# Supplementary Note: Sequential Variants of a Nanobody against a Lon Proteolytic Domain

## The site and the starting design

The surface considered here poses a mixed chemical problem. A greasy strand and the nonpolar face of a helix invite nonpolar side chains, yet two tyrosines, a lysine and acidic residues lie among them, so a binder must bury hydrophobic surface without leaving charges and polar groups unanswered. The target is the Lon proteolytic domain-containing protein, from a eukaryote; the Lon family is best known for ATP-dependent protein degradation. The binder is a nanobody, a single antibody domain that makes most of its contacts through three loops, CDR1 to CDR3.

Structures and outcomes alike were computed, not measured: each verdict on binding rests on a predicted score for the interface.

Target sequence: MGLSRPVKPDLAMTGELSLTGKVLPVGGIKEKTIAARRSGVTTLVLPFGNQKDFEELPDYLKQGLDVHFASVYDDVYKVALDY

Starting nanobody: EVQLVESGGGLVQAGESLRLSCAASGSLSDYLLLGWYRQPPGKQREGVAAIFSDGDPRYAESVKGRFAISKANAKNTVYLQMNSLRPEDTAVYYCKVIGDVGSYWGQGTQVTVSS

Predicted starting complex, target first:
Amino acid sequence: MGLSRPVKPDLAMTGELSLTGKVLPVGGIKEKTIAARRSGVTTLVLPFGNQKDFEELPDYLKQGLDVHFASVYDDVYKVALDY
Amino acid sequence: EVQLVESGGGLVQAGESLRLSCAASGSLSDYLLLGWYRQPPGKQREGVAAIFSDGDPRYAESVKGRFAISKANAKNTVYLQMNSLRPEDTAVYYCKVIGDVGSYWGQGTQVTVSS
Repeated sequence: MGLSRPVKPDLAMTGELSLTGKVLPVGGIKEKTIAARRSGVTTLVLPFGNQKDFEELPDYLKQGLDVHFASVYDDVYKVALDY
Repeated sequence: EVQLVESGGGLVQAGESLRLSCAASGSLSDYLLLGWYRQPPGKQREGVAAIFSDGDPRYAESVKGRFAISKANAKNTVYLQMNSLRPEDTAVYYCKVIGDVGSYWGQGTQVTVSS
């Protein structure tokens, strides 16, 4: 019967991983952003190649999100491990 | 929606080892990143280790060389092998999975390392 302790905002991340440790762009950025917001996500990691797709979204979908763009695995780990 | 249950915590002496397990109620292959976090007494939660869906791991500097994260997709389970435990490793350890629509946390398992 544990209650989750409130901590930093929750995180979502998306991307396609290459065999060489790169974070590749994906489709559906709008739909994924909407779904993440519904889940209470405030931190989002997206592929660098999707930066324009995200920036073209309406402002109400972008407001309040802490967005990080990642090109390689280490970019993702820095956000996920919170250092 | 997935449920995560951590196990394997307990009280040990410094220098000993423990293996934590995190059993998921659904497929772990749906999540891009799986991780272990910990909250020491009176401190904020901190990241310990994480592993990509392809099995590539990373570690916080304080645990490198002592801890190892792994996963078994067939068992829907993530593991944290903790060797050479120190009193400062005392914390509640939480499992986390991260996907494209959010994150899910376990309820935690206590690890206490006595000197």

Numbering is sequential along each chain, not a standard antibody scheme. In the starting model, binder Leu32 and Leu33 (CDR1) and Ile98 (CDR3) packed against the target strand around Leu11, Met13 and Leu17. Binder Phe52 (CDR2) lay against the helix bearing target Tyr73, Val76 and Tyr77. Two salt bridges flanked this core: binder Arg58 with target Asp74, and binder Asp100 with target Lys32. Each variant below was built on the best-ranked design so far, called the running best.

## F52M, S53P and D54L

These three mutations sat side by side in CDR2. Phe52 packed on target Leu17, Tyr73, Val76 and Tyr77, and its backbone hydrogen-bonded to Tyr77. Ser53 only grazed target Leu17, while Asp54 hydrogen-bonded to target Tyr73 and packed on it.

The combination was computed to be favorable and became the running best. Met52 kept all of Phe52's contacts, Pro53 packed on target Leu17, and Leu54 reached target Leu17, Leu19 and Tyr73. The added nonpolar contact probably outweighed the lost Asp54 hydrogen bond, but the share of each mutation is unknown.

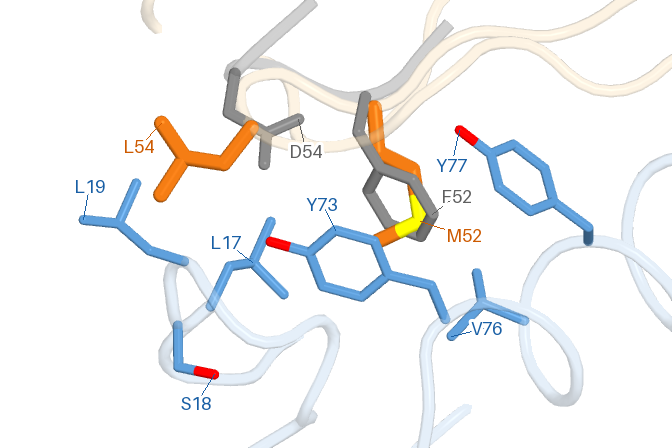
Close-up of F52M and D54L beside target Leu17, Leu19, Tyr73, Val76 and Tyr77, with the old side chains gray, the new ones orange and the target blue. The close-ups each come from a single predicted structure, whose polar contacts are dashed; the text follows the consensus of the predictions, so the two can differ.

## D100L

Asp100, in CDR3, formed a salt bridge with target Lys32, packed on target Thr14 and shared a backbone-to-backbone hydrogen bond with target Met13. The mutation put a nonpolar side chain of similar size there.

The calculation disfavored it, and the running best stood. Leu100 packed on target Lys32 but kept none of the other contacts. The likely reason is charge: leucine cannot pair with a lysine.

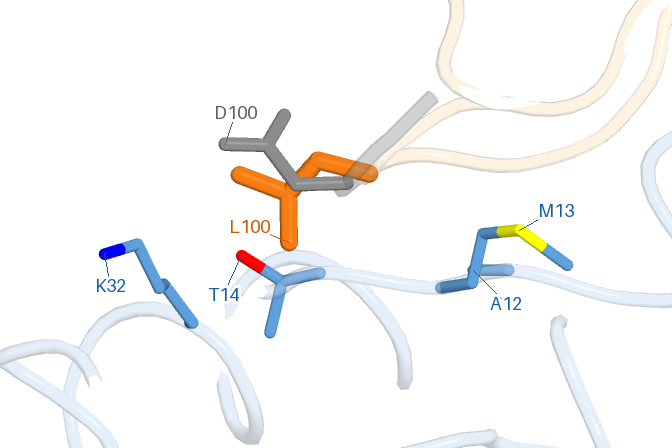
Close-up of D100L beside target Ala12, Met13, Thr14 and Lys32.

## L33Q, M52Q and Y59D

This variant made three positions more polar. Leu33 packed on target Met13, Tyr77 and Ala80; Met52 covered target Leu17, Tyr73, Val76 and Tyr77; and Tyr59, at the edge of CDR2, made only slight contact with target Leu81.

The set was predicted to destabilize the complex strongly, and it was not carried forward. The model gave no reliable placement of the binder, so there are no new contacts to read. Polar groups set against a largely nonpolar patch are a plausible cause, though the three mutations cannot be separated.

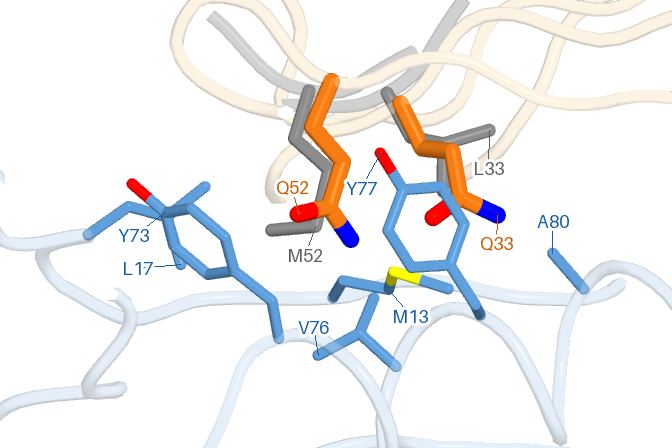
Close-up of L33Q and M52Q beside target Met13, Leu17, Tyr73, Val76, Tyr77 and Ala80.

## L33Y, M52W and D100Y

Here, three aromatic residues were introduced together. Leu33 and Met52 held the nonpolar contacts just described, and Asp100 held its salt bridge with target Lys32 and its contacts with target Met13 and Thr14.

The variant was computed to be highly unfavorable, leaving the running best in place. Once more the binding pose was too uncertain to interpret. Extra bulk at positions 33 and 52 and the missing charge at position 100 may all have contributed, in unknown proportion.

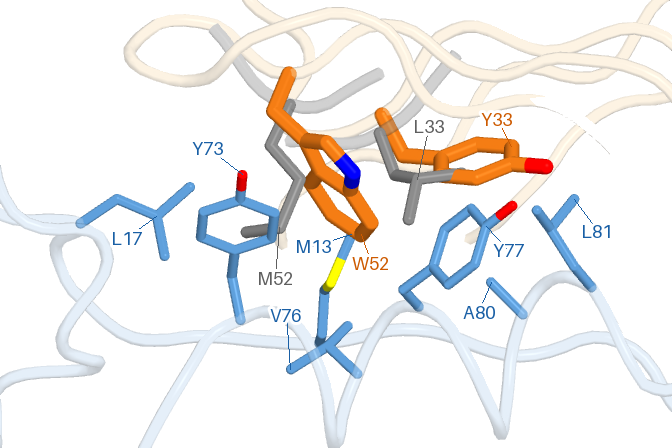
Close-up of L33Y and M52W beside target Met13, Leu17, Tyr73, Val76, Tyr77, Ala80 and Leu81.

## R58V

Arg58, at the end of CDR2, formed a salt bridge with target Asp74 and packed on target Tyr77. Valine is shorter and uncharged.

The mutation was predicted to destabilize the complex, so arginine was retained. Val58 still packed on target Tyr77 and added target Leu81, while binder Leu54 lost its contact with target Leu17. The new nonpolar contact apparently did not repay the lost charge pair.

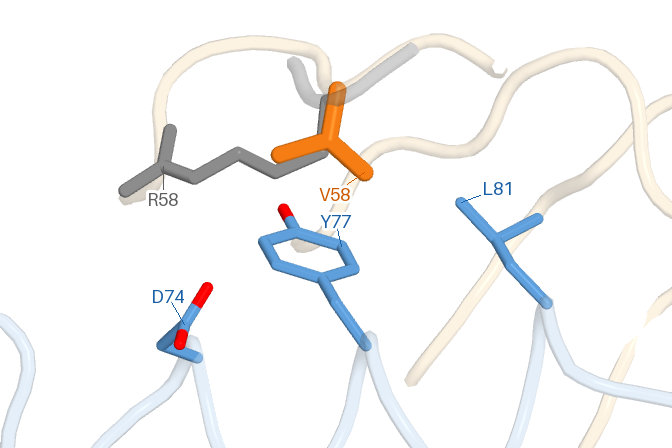
Close-up of R58V beside target Asp74, Tyr77 and Leu81.

## R58L

The same arginine, with the same contacts to target Asp74 and Tyr77, was replaced by leucine, which is larger than valine but equally uncharged.

This mutation too was disfavored by the calculation and was dropped. Leu58 touched target Tyr77 and Leu81, just as valine had, and binder Leu54 again came away from target Leu17. Since extra nonpolar size brought no rescue, the missing positive charge remains the simplest explanation.

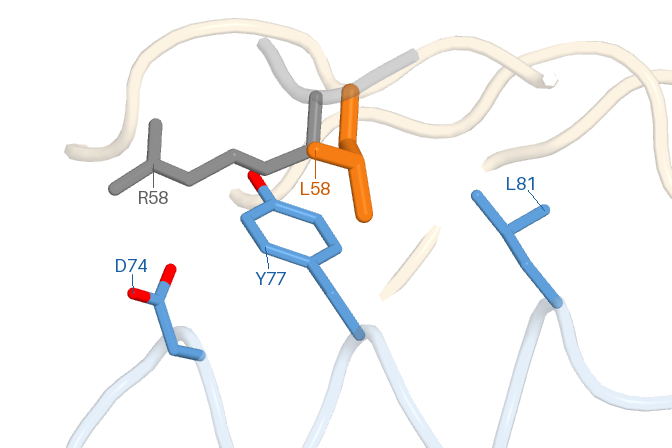
Close-up of R58L beside target Asp74, Tyr77 and Leu81.

## D100F

Phenylalanine now replaced Asp100, the residue paired with target Lys32 and in contact with target Met13 and Thr14.

The outcome was computed to be unfavorable, and the running best was unchanged. Phe100 packed on target Thr14, but the salt bridge and the backbone hydrogen bond with target Met13 were gone. An aromatic ring, like leucine before it, cannot supply the negative charge that target Lys32 appears to favor.

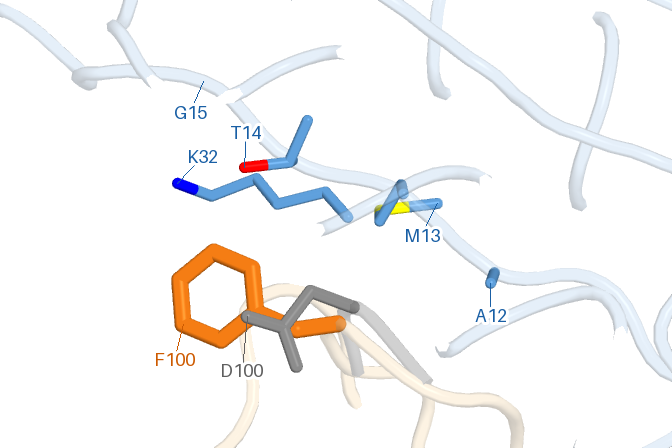
Close-up of D100F beside target Ala12, Met13, Thr14, Gly15 and Lys32.

## G102E

Gly102, late in CDR3, made only slight contact with target Leu11, Ala12 and Val41. The mutation added a long, negatively charged side chain.

It was predicted to stabilize the complex and was carried forward. Glu102 itself merely brushed target Ala12. The changes lay around it: the Lys96 side chain hydrogen-bonded to the backbone of target Leu11, Asp100 hydrogen-bonded to target Thr14, and Val101 made a backbone-to-backbone hydrogen bond with target Met13. Binder Leu33 lost its packing on target Met13 and Tyr77, and Leu54 lost target Leu17. Glutamate's own contacts do not explain the gain; an indirect effect through its neighbors is possible.

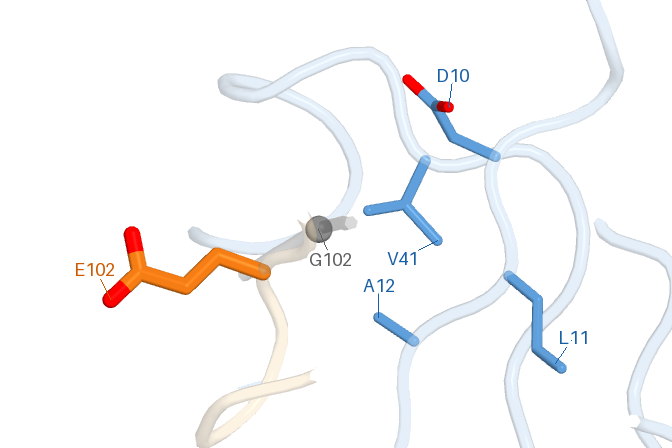
Close-up of G102E beside target Asp10, Leu11, Ala12 and Val41.

## D100F, tried again

With Glu102 present, Asp100 paired with target Lys32 and hydrogen-bonded to target Thr14. The phenylalanine mutation was repeated in this setting.

The calculation disfavored it heavily, and aspartate stayed. Phe100 packed on target Thr14, and binder Leu33 recovered its contact with target Tyr77, but the hydrogen bond from Lys96 to target Leu11 disappeared. The loss of negative charge opposite target Lys32 again offers a consistent reason.

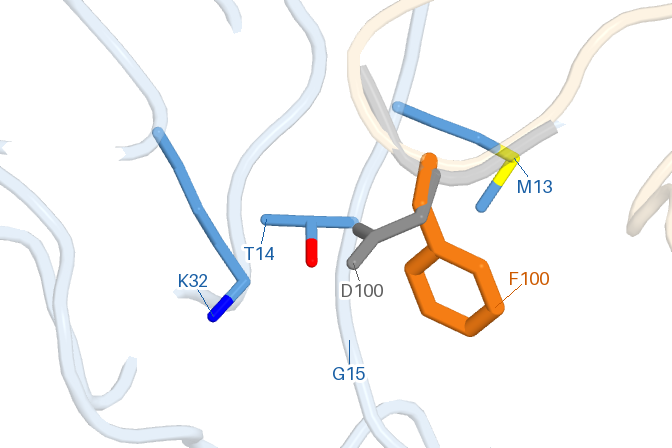
Close-up of D100F beside target Met13, Thr14, Gly15 and Lys32.

## R58L, Y59G and V101T

Arg58 held target Asp74 and Tyr77, and Tyr59 grazed target Leu81. Val101, in CDR3, packed on target Thr14 and Lys32 and shared a backbone-to-backbone hydrogen bond with target Met13. All three were changed at once.

The variant was computed to be unfavorable and was set aside. Leu58 packed on target Tyr77 and Leu81, Gly59 made no lasting contact, and Thr101 moved to target Lys32 and Ala35, with its backbone hydrogen-bonded to target Ser39. The hydrogen bonds of Lys96 and Asp100 were lost. Removing the charge at position 58 probably contributed, as it had been unfavorable alone, but the other shares are unresolved.

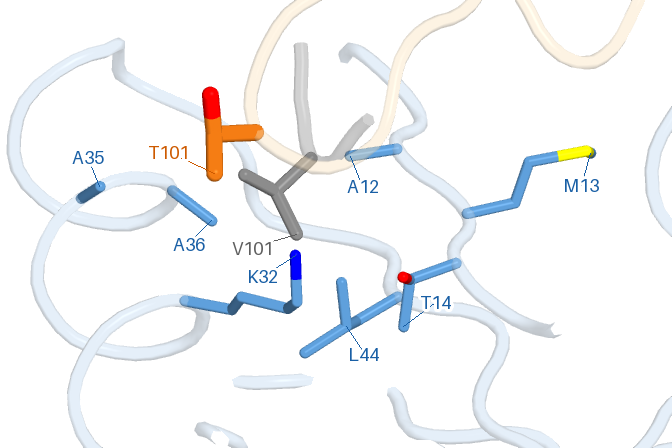
Close-up of V101T beside target Ala12, Met13, Thr14, Lys32, Ala35, Ala36 and Leu44.

## G55S

Gly55, in CDR2, lay close to target Tyr73 and Tyr77 but touched them only slightly. Serine adds a small hydroxyl-bearing side chain.

The mutation was favored by the calculation and entered the running best. Ser55 packed on target Tyr73 and hydrogen-bonded to target Tyr77, while the backbone of Pro53 gained a hydrogen bond to target Tyr73. Some packing was given up, by Leu33 on target Ala80 and by Leu54 on target Leu19 and Tyr73. A small polar group beside two tyrosines probably accounts for the benefit.

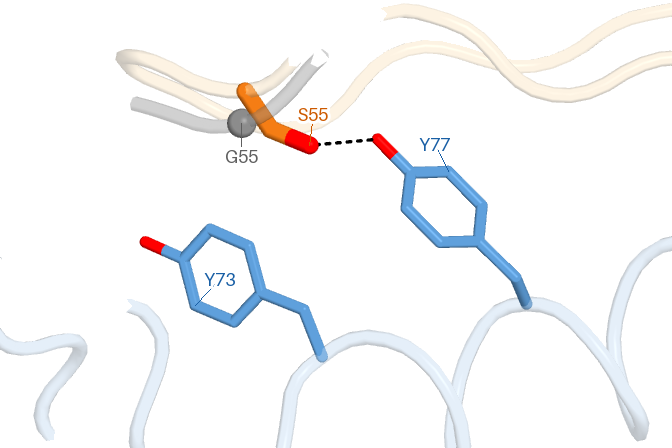
Close-up of G55S beside target Tyr73 and Tyr77.

## A50Y, D100L and S103M

Ala50 packed on target Tyr77 and Leu81. Asp100 paired with target Lys32 and hydrogen-bonded to target Thr14, and the Ser103 side chain hydrogen-bonded to the backbone of target Leu11.

Together the mutations were predicted to destabilize the complex severely, and none was kept. No dependable pose emerged. The lost charge at position 100 is a likely contributor, given the earlier results there, but the effects of tyrosine at 50 and methionine at 103 cannot be isolated.

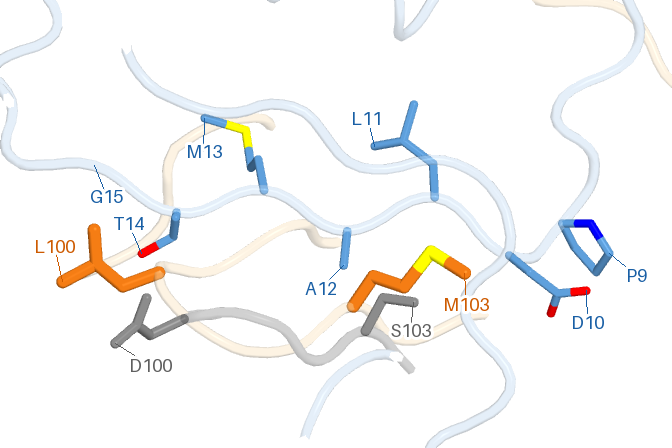
Close-up of D100L and S103M beside target Pro9, Asp10, Leu11, Ala12, Met13, Thr14 and Gly15.

## L33K, P57D and S103R

In the running best, Leu33 only skimmed target Val76 and Ala80, and Pro57 did the same with target Tyr77. Ser103 retained its side-chain hydrogen bond to the backbone of target Leu11. All three mutations introduced charge.

The result was computed to be strongly unfavorable, and the running best stood. The predicted placement could not be trusted, so no contacts can be assigned. Placing a charged lysine near nonpolar target residues may have been costly, but the combination hides each contribution.

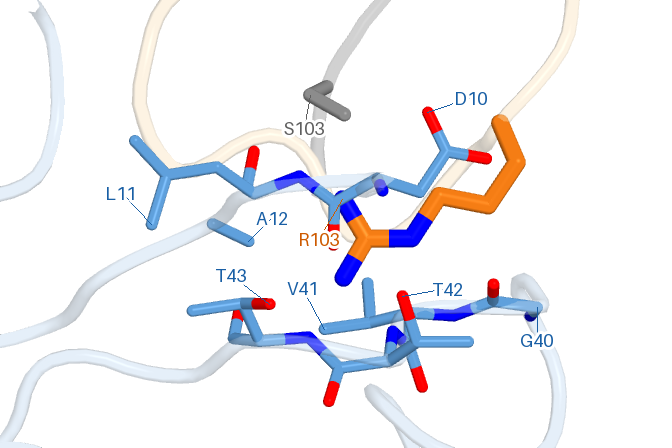
S103R, with the variant laid onto the earlier design's pose, beside target Asp10, Leu11, Ala12, Gly40, Val41, Thr42 and Thr43.

## L32N, K96W and G99W

Leu32 packed on target Met13 and Leu17, the Lys96 side chain hydrogen-bonded to the backbone of target Leu11, and Gly99 lightly touched target Met13.

This variant was strongly disfavored by the calculation and went no further. Asn32 stayed near target Met13 and Leu17, and Trp96 packed on target Pro9, Leu11 and Ala80, but Trp99 found no stable partner and Tyr37 lost its packing on target Ala80. The contacts alone do not explain so large a drop; crowding by two tryptophans in one loop is a possibility.

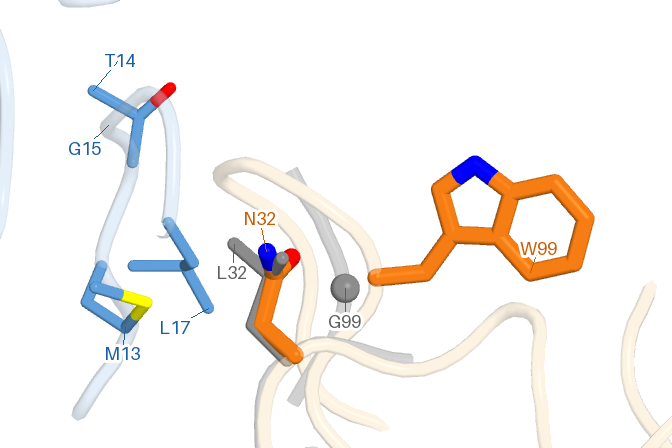
Close-up of L32N and G99W beside target Met13, Thr14, Gly15 and Leu17.

## V101Y

Val101 packed on target Thr14, Lys32 and Ala36 and kept its backbone-to-backbone hydrogen bond with target Met13. Tyrosine is much larger and carries a hydroxyl.

The mutation was computed to be unfavorable, so valine remained. Tyr101 preserved every one of those contacts and added target Leu44. Lys96 exchanged its hydrogen bond to target Leu11 for a salt bridge with target Asp10. Nothing in these contacts accounts for the poorer prediction.

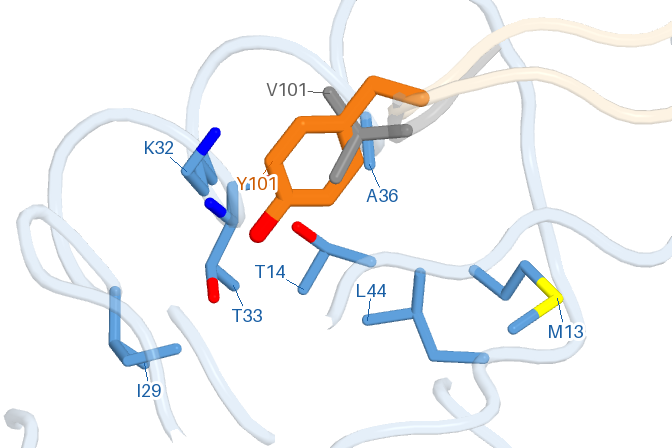
Close-up of V101Y beside target Met13, Thr14, Ile29, Lys32, Thr33, Ala36 and Leu44.

## L32V

Leu32 rested on target Met13 and Leu17. Valine is also nonpolar but shorter.

The change was predicted to destabilize the complex, and leucine was kept. Val32 still touched target Met13 but no longer packed on target Leu17, and binder Ile98 lost its own contact with target Met13. The smaller side chain probably filled this nonpolar region less well.

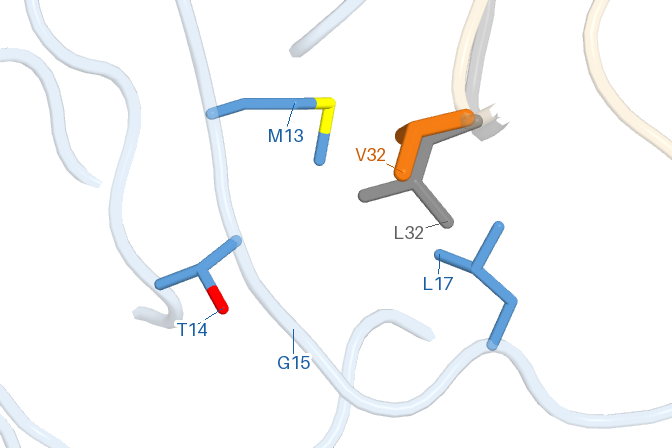
Close-up of L32V beside target Met13, Thr14, Gly15 and Leu17.

## V101T on its own

This variant isolated a mutation seen earlier only in combination. Val101 packed on target Thr14, Lys32 and Ala36 and bonded through its backbone to target Met13. Threonine is close to valine in size but more polar.

The calculation disfavored it, and the running best was retained. Thr101 packed on target Lys32 and Ala35, with a backbone hydrogen bond to target Ser39. Leu33 regained target Met13, Tyr77 and Ala80, but the hydrogen bonds from Lys96 to target Leu11 and from Asp100 to target Thr14 vanished. The added polarity may suit this position poorly.

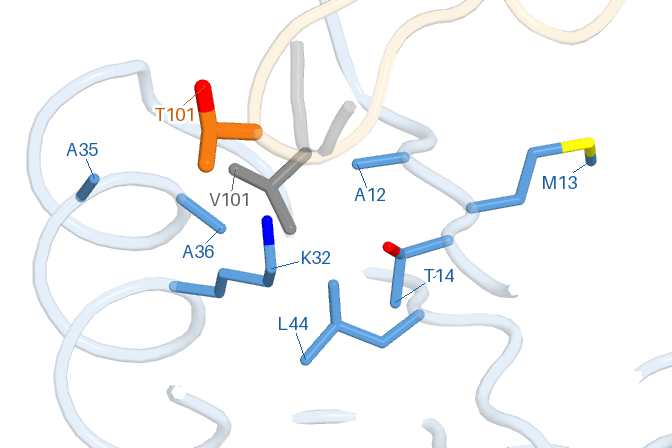
Close-up of V101T beside target Ala12, Met13, Thr14, Lys32, Ala35, Ala36 and Leu44.

## K96T

The Lys96 side chain hydrogen-bonded to the backbone of target Leu11. Threonine is shorter and uncharged.

The mutation was computed to be neutral, and the running best was left as it was. Thr96 made no steady contact with the target. Tyr94 gained packing on target Val7, while Tyr37 lost packing on target Ala80. The lysine's hydrogen bond therefore seems to have added little by itself.

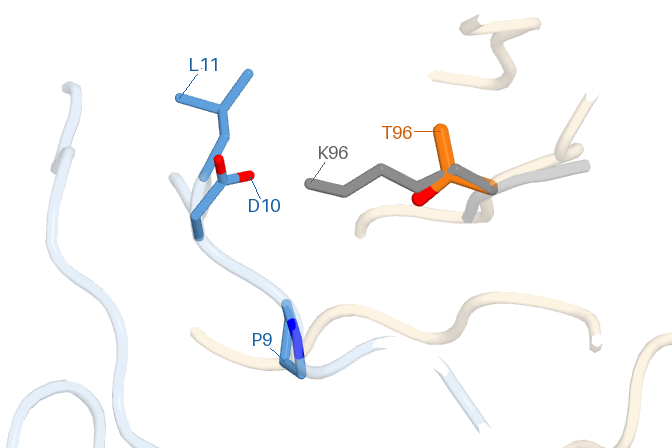
Close-up of K96T beside target Pro9, Asp10 and Leu11.

## I51T

Ile51, in CDR2, made only marginal contact with target Tyr77. Threonine exchanged a nonpolar side chain for a smaller, more polar one.

The calculation found essentially no difference, and isoleucine was kept. Thr51 touched target Tyr77 as lightly as before, which fits a position with little direct role in the interface.

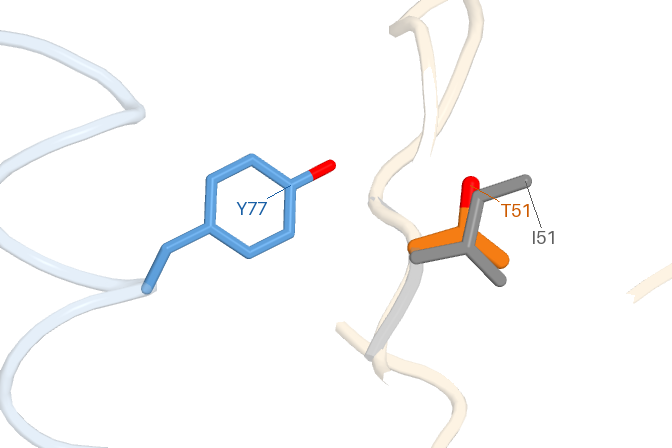
Close-up of I51T beside target Tyr77.

## The final design

The overall best was the G55S variant, which also carried F52M, S53P, D54L and G102E. It was predicted to be far better than the starting design, with a confidently modelled interface.

Final nanobody: EVQLVESGGGLVQAGESLRLSCAASGSLSDYLLLGWYRQPPGKQREGVAAIMPLSDPRYAESVKGRFAISKANAKNTVYLQMNSLRPEDTAVYYCKVIGDVESYWGQGTQVTVSS

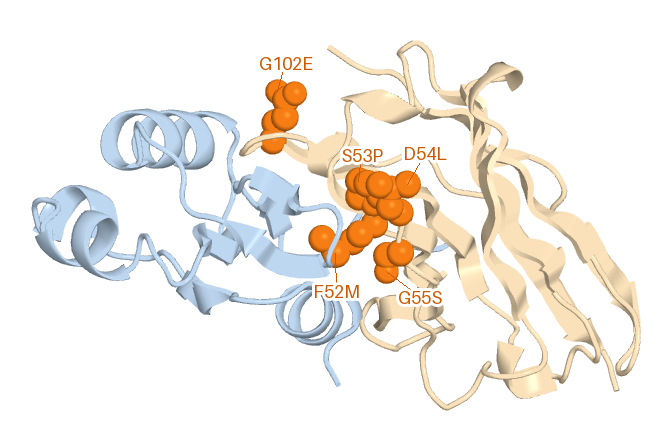
The whole final complex, with the target pale blue, the binder pale orange and the side chains that differ from the start shown as orange spheres.

## What this target wants from a binder

The predictions favor a nonpolar center held between two charge pairs. On the CDR3 side, position 100 calls for a negative charge facing target Lys32: leucine and phenylalanine were each unfavorable alone. On the CDR2 side, position 58 calls for a positive charge facing target Asp74, since neither valine nor leucine could replace arginine.

Between them, position 32 favors leucine, large enough to reach both target Met13 and Leu17. Position 52 suits a nonpolar side chain against target Leu17, Tyr73, Val76 and Tyr77. Methionine served there, though its benefit was never separated from those of Pro53 and Leu54, and Leu54 had no listed contact in the final model. Position 101 favors valine over threonine or tyrosine. At position 55, a small hydroxyl-bearing residue beside target Tyr73 and Tyr77 was favorable by itself. Glu102 was also favorable alone, for reasons its contacts leave open.

Positions 51 and 96 tolerated threonine, so they may offer room for change, although tryptophan at 96 appeared in a strongly unfavorable combination. The predictions advise against giving up either charge pair for more nonpolar contact. They also urge caution with polar, charged or bulky replacements at positions 33 and 52, and with replacing Ala50 or Ser103, but those warnings come only from combined mutations and remain tentative.